The target is bacterial 5,6-dimethylbenzimidazole synthase: MNIRRLIASRRSIRQFRPKPVSRDLLMDFVDAGRLAPSAANLQPLEFLVVDDPAARAGVFPCLKWAAYIQPDGDPKPGREPAAYIIVLVNTKIRDKMFEYDVGAAVENMALAAAGEGVAGCWLISIDRPKIQALFGIPDHVRIDSVLALGYPAETSVVEPYRDSPRYWKDADGVFHVPKRTLDAVARFNTY

The starting antibody Fv, numbered sequentially along each chain: VH: QLQLQESGPGLVKPSETLTLTCTVSGGSISKPPLLLVWIRQPPGKGLEWIGHILGTVYIAYNPSLKSRVTVSVDTSKNQFSLKLNSVAATDTALYYCARTSVTESDSDDDIWGQGTLVTVSS VL: QSALTQPASVSGSPGQSITISCTGTSSIEGWPDYVSWYQQHPGKAPELMIYKANKRPSGVSDRFSGSKSGNTASLTISGLQAEDEADYYCSSYTSSGLQVFGGGTKLTVL

The predicted pose of the binder on its target:
């Protein structure tokens, strides 16, 4: 697979098939995240994989999905994620500026998953106290975000950016995400 | 060793509320991630899942009973409870509490009480 | 309504192998990965024999094994013994995390 095509094709997906993602694949994705660059090589991240059906059902209500099109952007019954990777930060190792580490790790995991036909959605608006209680996560371990994973049950496409970053879902159920043009975001040797 | 014991009335009148308590000894019910489960078995029939509590904070119920059932936990007493409203003769059953695992941990976490018979009769 | 179907009864002679099937009544991908099997003797609480399709708890005889294929999970008992005569239940979860039990299978040892 050409890496540029993989990056271009990866979309946030919020409707999933009930087909499980194998434990072997989930470990491959975590391995990709583990190998991401880390500031000063401190490696403060840990990954909690949630693939058990009862545990997944407990995580789902902790998540907020596509705000612009709620509730229509939420996974429908039977289309919930097949797995979650909860991104954790060991604050005894690093308690600030770990967001760069998280971004690198999550994108690695998302791309590794996309290479196997597994879609994802990276969720930051989450009920951290409830997740902490569900899994007994220690106070020194920060719950940063959740990568939701599963085989896709919807389509998402890029649209030209006009005057709003607001995404929407059309009458055919296709998700539309505005992206600024390359010319709008790239500069050469001057602002 | 972790043990579970059901307690409550053996006889309940129709239309009243059944309340059962499961007392856990030899370990804490607050230690996630564990399922605290209620199951019943009508005489001569199979097992029916009633509902469960995950990590003391997430509760799920059998859809067929959801309108009548409440499951709760009291971590200070190391107990969890079942309340079933508006009982009928079809609610006569042997009621079990159990603790099961939702993780990759060993199955030794799958522990059942010995069961308590509840009869619904006038 | 039961999402898991078991035969009502099976029988075998001492020393033989028998298999009890558990089949999903709807197409639910992945449910056999999480199937558990319980043995219940008369007047006793169910006892876990197999979990996660093919794993045995500590203390359970290796005569008990679990497998899965497609939309069916199976419990196999080899070297059948008189004490294996009991009711057997499969259990798993729906895609929404709700637990379900099969209807149960009575095993008779002839």
């Amino acid at each position: 697979m050409n890496i540029r095509r993989l990056i271009a094709s990866r979309r946030s997906i919020r409707q999933f098939r009930p087909k499980p993602v194998s434990r072997d694949l989930l470990m491959d994705f975590v391995d990709a995240g583990r190998l991401a660059p880390s500031a000063a090589n401190l490696q403060p991240l840990e990954f909690l994989v949630v693939d058990d059906p009862a545990a997944r059902a407990g995580v789902f209500p902790c998540l907020k999905w596509a705000a612009y099109i709620q509730p229509d952007g939420d996974p429908k019954p039977g289309r919930e994620p097949a797995a979650y990777i909860i991104v954790l930060v060991n604050t005894k190792i690093r308690d600030k500026m770990f967001e760069y580490d998280v971004g690198a790790a999550v994108e690695n995991m998302a791309l590794a998953a996309a290479g196997e036909g597994v879609a994802g959605c990276w969720l930051i608006s989450i009920d951290r106290p409830k997740i902490q209680a569900l899994f007994g996560i220690p106070d020194h371990v920060r719950i940063d975000s959740v990568l939701a994973l599963g085989y896709p049950a919807e389509t998402s496409v890029v649209e030209p950016y006009r005057d709003s970053p607001r995404y929407w879902k059309d009458a055919d159920g296709v998700f539309h995400v505005p992206k600024r043009t390359l010319d709008a975001v790239a500069r050469f040797n001057t602002y | 060793q972790l043990q579970l014991q059901e307690s409550g009335p053996g006889l309940v009148k129709p239309s009243e509320t059944l309340t059962l308590t499961c007392t856990v000894s030899g370990g804490s019910i607050s230690k996630p991630p564990l399922l605290l489960v209620w199951i019943r078995q009508p005489p001569g029939k199979g097992l029916e899942w009633i509902g469960h509590i995950l990590g003391t904070v997430y509760i799920a119920y059998n859809p067929s009973l959801k309108s009548r059932v409440t499951v709760s936990v009291d971590t200070s007493k190391n107990q969890f409870s079942l309340k079933l409203n508006s009982v009928a003769a079809t609610d006569t059953a042997l009621y079990y509490c159990a603790r099961t695992s939702v993780t990759e941990s060993d199955s030794d976490d799958d522990i059942w009480g010995q069961g308590t018979l509840v009869t619904v009769s006038s | 309504q039961s999402a898991l179907t078991q035969p009502a009864s099976v029988s075998g002679s001492p020393g033989q192998s028998i298999t009890i099937s558990c089949t999903g009544t709807s197409s639910i991908e992945g449910w056999p990965d999480y199937v558990s099997w319980y043995q219940q003797h008369p007047g006793k609480a169910p006892e876990l024999m197999i979990y996660k399709a093919n794993k045995r708890p500590s203390g359970v005889s290796d005569r008990f094994s679990g497998s899965k294929s497609g939309n069916t999970a199976s419990l196999t008992i080899s070297g059948l013994q008189a004490e294996d005569e009991a009711d057997y239940y499969c259990s798993s979860y729906t895609s929404s995390g709700l637990q379900v039990f099969g209807g149960g299978t009575k095993l008779t040892v002839l």

All structures and binding effects here are computed rather than measured, and may be mistaken.

What happens with light-chain Y34F + S96Y? Tyr34 hydrogen-bonds to the backbone of target Asp51 and rests against Asp52 and Pro53, while Ser96 grazes target Ala57. Predicted binding is greatly reduced, so the starting design remains the baseline. The variant has no reliable placement on the target. Losing the hydrogen-bonding hydroxyl may matter, as may the added bulk at 96.

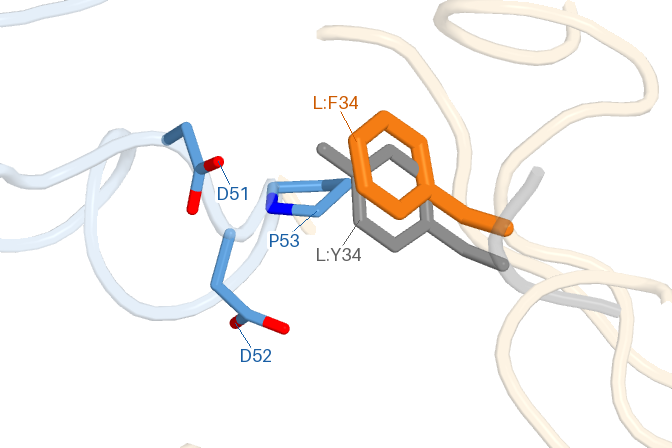
Light-chain Y34F beside target Asp51, Asp52 and Pro53, with the old side chain gray, the new one orange and the target's residues blue. Only one of the repeated predictions is pictured each time, with dashes for its possible hydrogen bonds; a bond that most other predictions lack is treated as absent in the text.

How does heavy-chain L54T + G55Y fare? In CDR-H2, Leu54 lies against target Ala55 and Leu134, and Gly55 brushes target Ala133 and Leu134. The pair scores far below the baseline, with no dependable pose. Leucine's shape may suit this nonpolar patch, or tyrosine may crowd it.

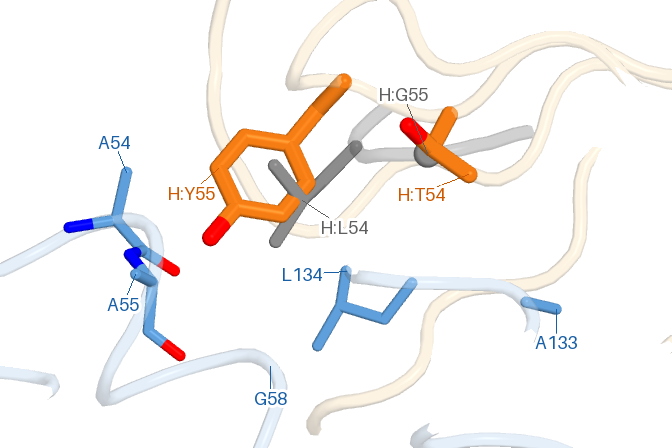
Heavy-chain L54T + G55Y near target Ala55, Ala133 and Leu134.

What about light-chain Y34L + G97E? Tyr34 bonds to the backbone of target Asp51, and Gly97 in CDR-L3 skims target Pro53, Ala54 and Ala57. Predicted affinity is much lower, and the docking is uncertain. Leucine cannot make tyrosine's hydrogen bond, and glutamate brings charge toward nonpolar residues; either could be responsible.

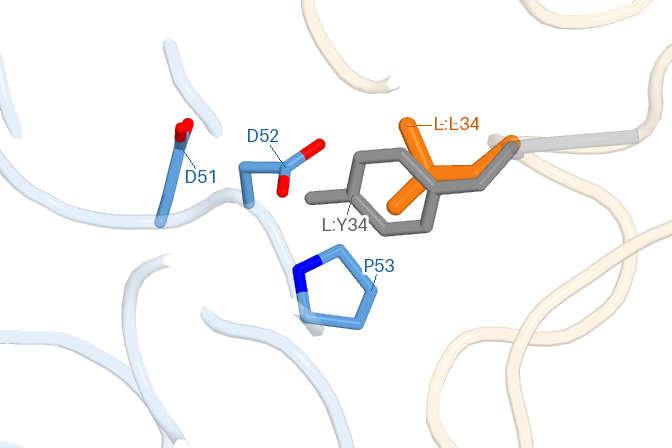
Light-chain Y34L, laid onto the earlier pose, with target Asp51, Asp52 and Pro53.

What would you expect from heavy-chain V102P + light-chain S95I? Val102 in CDR-H3 contacts target Asp52 and Ala55, while Ser95 just reaches target Pro18 and Arg56. These swaps are predicted to impair binding severely, and no clear pose emerges. Proline may distort its loop, or isoleucine may fit poorly.

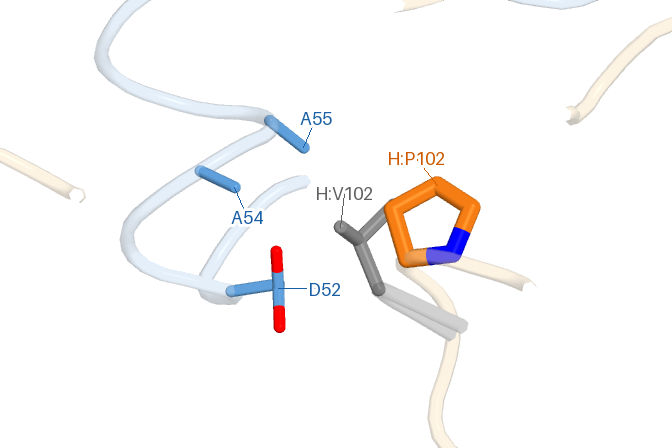
Heavy-chain V102P with target Asp52, Ala54 and Ala55.

Where does heavy-chain T56G + T100R land? Neither threonine, in CDR-H2 or CDR-H3, touches the target consistently. The pair is predicted to improve binding and becomes the baseline. Arg100 forms a salt bridge with target Asp52, and light-chain Asp33 gains contact with target Pro20. A long, positive side chain reaching a carboxylate is the likely benefit, although Gly56, still without steady contact, may contribute.

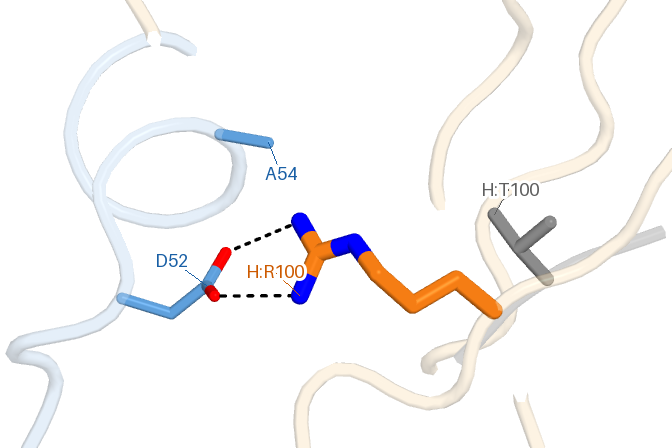
Heavy-chain T100R with target Asp52 and Ala54.

What does light-chain Y93L + S95M do? In this baseline, Tyr93 leans on target Pro53, and Ser95 lightly touches target Gly78 and Glu80. The swaps are expected to reduce affinity sharply. Leu93 still meets target Pro53, now joined by light-chain Glu29, and Met95 reaches target Pro18. However, both contacts gained in the previous round vanish, as does heavy-chain Tyr58's hydrogen bond to target Ala57. The binder seems to shift, trading polar bonds for less useful contacts.

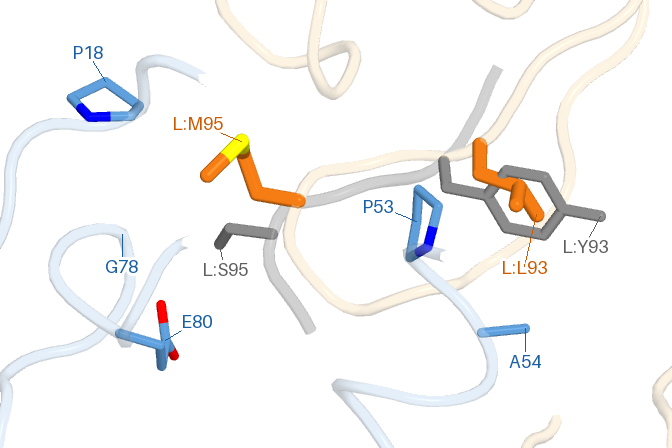
Light-chain Y93L + S95M among target Pro18, Pro53, Gly78 and Glu80.

How about heavy-chain L35H + V57L? Leu35 in CDR-H1 meets target Ala54, and Val57 sits against target Ala133 and Leu134. Predicted binding is far weaker. With no trustworthy pose, we can only suspect that histidine is too polar or leucine too large for these nonpolar contacts.

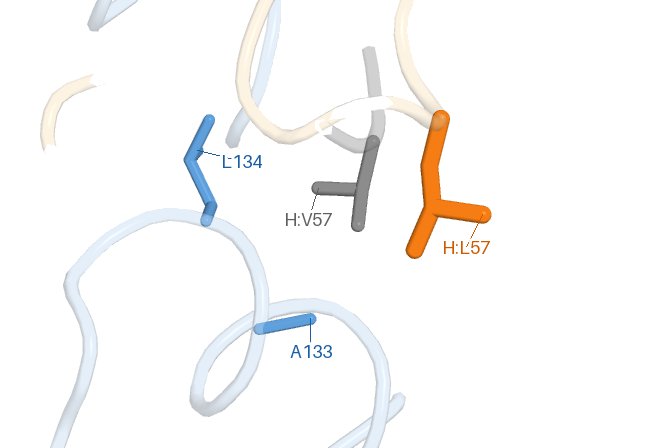
Heavy-chain V57L beside target Ala133 and Leu134.

What follows from light-chain S96Y + G97L? Both old residues graze target Ala57, and Gly97 also brushes target Pro53. This round scores far below the baseline and yields no settled complex. Every enlargement tried at these positions accompanies a loss, suggesting limited room, though none is tested alone.

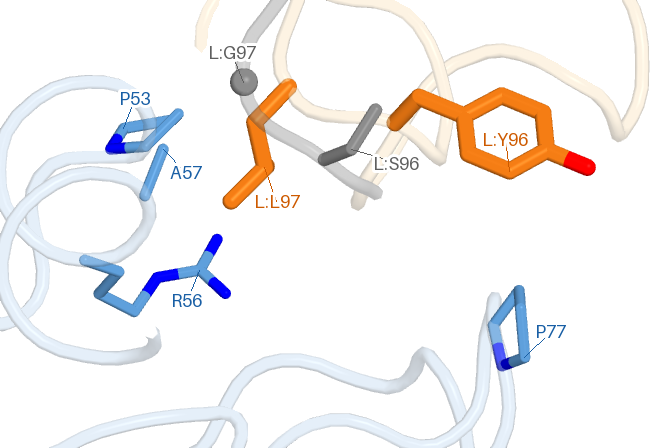
Light-chain S96Y + G97L near target Pro53, Arg56, Ala57 and Pro77.

Which way does heavy-chain L54K + light-chain D33N go? Leu54 contacts target Ala55 and Leu134, and Asp33 in CDR-L1 touches target Pro20. Predicted affinity is much lower, with the binder's placement in doubt. Lysine probably matches leucine's nonpolar site poorly, but removing Asp33's charge could also count.

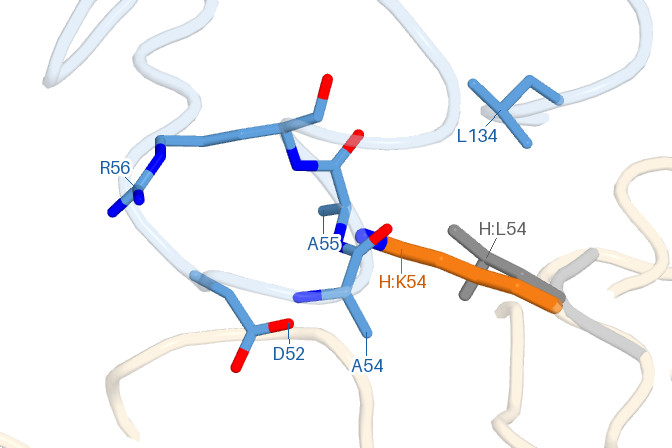
Heavy-chain L54K, laid onto the earlier pose, near target Ala54, Ala55 and Leu134.

What if we make heavy-chain R100T + E104D? Arg100 and Glu104 form salt bridges with target Asp52 and Arg23, respectively. Predicted binding is reduced. Neither new residue holds a steady contact, and light-chain Asp33 leaves target Pro20. Threonine lacks the charge and aspartate probably lacks the reach, though their shares of the loss cannot be separated.

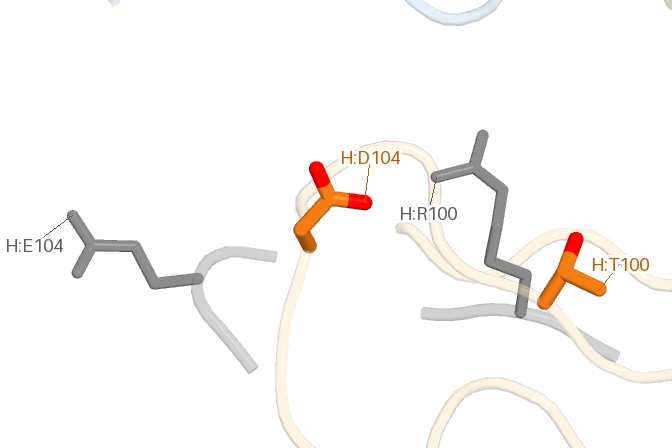
Heavy-chain R100T + E104D, with the old binder laid onto the new pose and no target residue near enough to draw.

How does heavy-chain L54N + light-chain G30N compare? Leu54 rests on target Ala55 and Leu134, while Gly30 in CDR-L1 skims target Pro18 and Pro20. The pair is predicted to impair binding greatly. Asn54 still touches target Leu134 and hydrogen-bonds to the backbone of target Ala54, and Asn30 meets target Lys19 and Pro20. Yet heavy-chain Tyr58 loses its bond to target Ala57. The new contacts apparently cannot make up for that bond and leucine's fit.

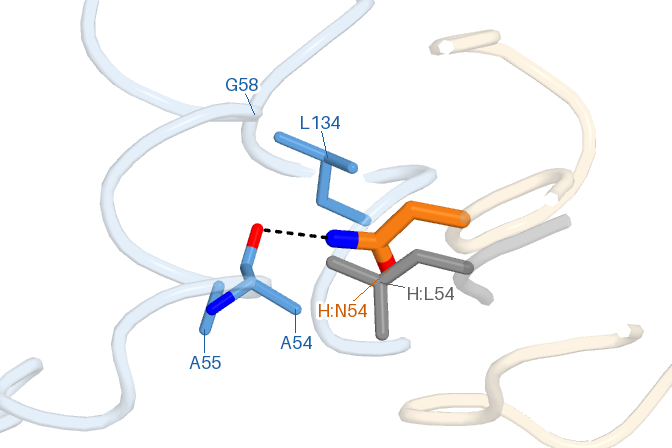
Heavy-chain L54N with target Ala54, Ala55, Gly58 and Leu134.

What comes of heavy-chain G55S + Y58H? Gly55 brushes target Ala133 and Leu134; Tyr58 bonds to the backbone of target Ala57 and covers Ala57, Gly58 and Pro61. Predicted affinity is higher, and both swaps join the baseline. His58 preserves tyrosine's contacts, while Ser55 nestles against target Leu134 and hydrogen-bonds to its backbone. Heavy-chain Leu54 lets go of target Ala55. Serine plausibly helps by adding a bond with little bulk, but this round cannot divide the credit.

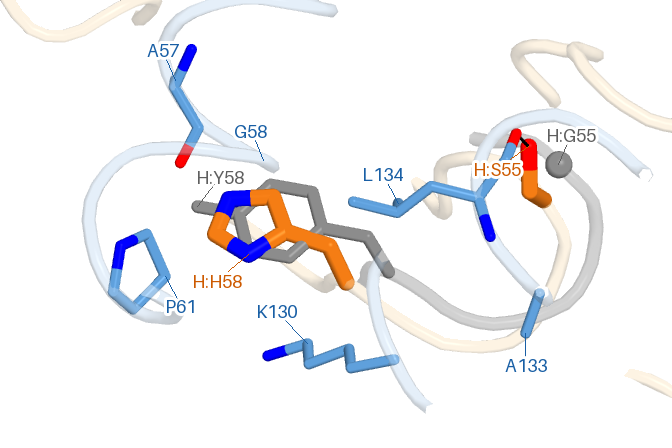
Heavy-chain G55S + Y58H with target Ala57, Gly58, Pro61, Ala133 and Leu134.

What is your guess for heavy-chain H52E + light-chain K52Y? His52 just reaches target Ala54, and Lys52 in CDR-L2 sits near the likewise positive target Arg23. Predicted binding is greatly reduced, and no pose is convincing. Any relief of repulsion may be outweighed by tyrosine's bulk or glutamate's charge; the contacts do not settle it.

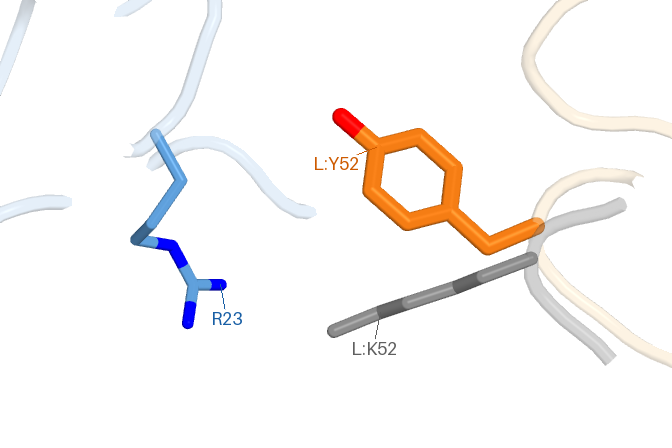
Light-chain K52Y, laid onto the earlier pose, beside target Arg23.

And heavy-chain H58Y + light-chain Q99L? His58 bonds to target Ala57 and lies over Gly58 and Pro61, while Gln99 in CDR-L3 has no steady partner on the target. Predicted binding is essentially unchanged, and the baseline stays. Tyr58 covers the same residues without the hydrogen bond, and Leu99 makes no lasting contact. Either ring seems acceptable, which hints that heavy-chain Ser55 drives the earlier gain.

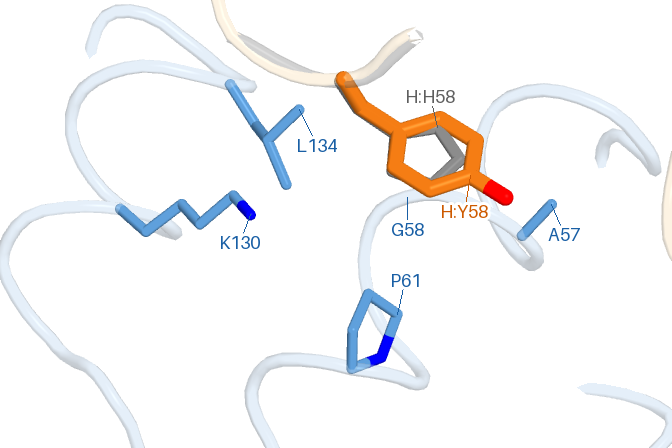
Heavy-chain H58Y with target Ala57, Gly58 and Pro61.

What results from heavy-chain R100G + light-chain Y34F? Arg100 pairs with target Asp52; Tyr34 touches target Pro20 and Pro53 and bonds to the backbone of Asp51. The variant scores below the baseline. It docks differently, with Gly100 lacking steady contact and Phe34 against target Cys62, Lys64, Ser125, Ile126 and Asp127. Removing these polar anchors probably frees the binder to settle elsewhere.

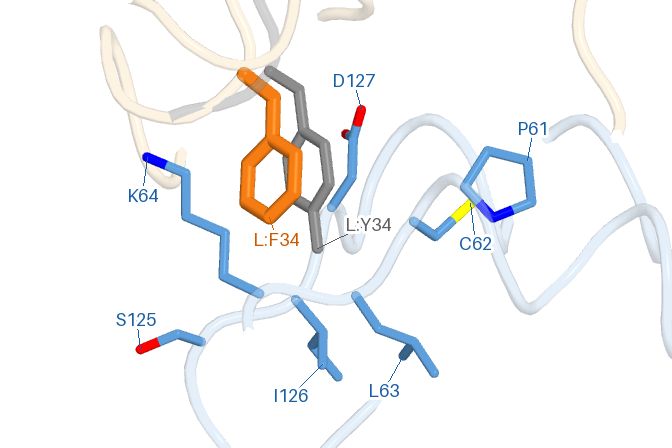
Light-chain Y34F, with the old binder laid onto the new pose, near target Cys62, Lys64 and Ser125 to Asp127.

How does heavy-chain P33F + L54I turn out? Pro33 in CDR-H1 rests against target Phe135, and Leu54 against target Leu134. The swaps are expected to reduce affinity greatly. Both contacts survive: Phe33 adds target Ala55 and a backbone-to-backbone hydrogen bond with target Leu134, and Ile54 adds target Ala54. These contacts do not explain the loss. Perhaps proline's rigidity or leucine's exact shape matters.

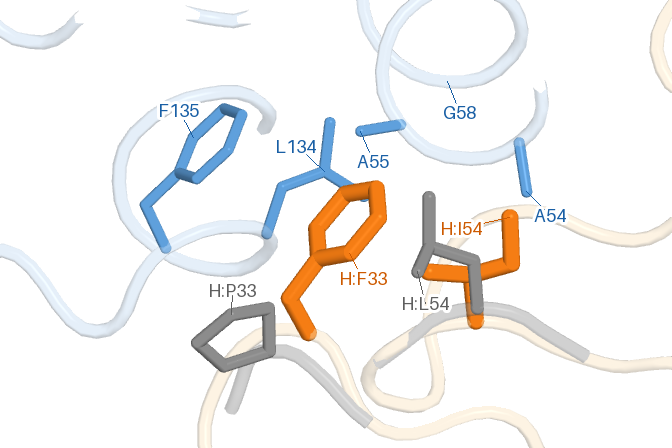
Heavy-chain P33F + L54I with target Ala54, Ala55, Leu134 and Phe135.

The best design carries heavy-chain G55S + T56G + Y58H + T100R. Its predicted binding is far better than the start's, and its interface is modelled with confidence.

Its sequence is: VH: QLQLQESGPGLVKPSETLTLTCTVSGGSISKPPLLLVWIRQPPGKGLEWIGHILSGVHIAYNPSLKSRVTVSVDTSKNQFSLKLNSVAATDTALYYCARRSVTESDSDDDIWGQGTLVTVSS VL: QSALTQPASVSGSPGQSITISCTGTSSIEGWPDYVSWYQQHPGKAPELMIYKANKRPSGVSDRFSGSKSGNTASLTISGLQAEDEADYYCSSYTSSGLQVFGGGTKLTVL

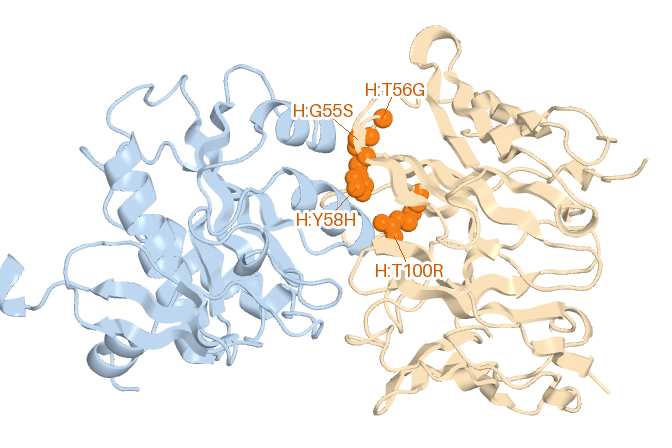
The whole final complex, with the target pale blue, the binder pale orange and the side chains that differ from the start as orange spheres.

So what does this target want? Around target Asp51 to Pro53, the predictions favor a long positive side chain, heavy-chain Arg100, and a hydroxyl-bearing ring, light-chain Tyr34, supported by heavy-chain Val102 and light-chain Tyr93. Along target Ala133 to Gly136, they favor nonpolar heavy-chain Pro32, Pro33, Leu54 and Val57, with a small hydrogen-bonding serine at heavy-chain 55. Between these patches, heavy-chain Leu35 meets target Ala54, and either histidine or tyrosine at heavy-chain 58 covers target Ala57, Gly58 and Pro61.

The predictions disfavor removing the polar anchors, replacing heavy-chain Leu54 even with isoleucine, and enlarging light-chain positions 95 to 97, although each warning rests on paired swaps. Extra contacts alone do not ensure better predicted binding, especially when existing hydrogen bonds or salt bridges are lost in exchange.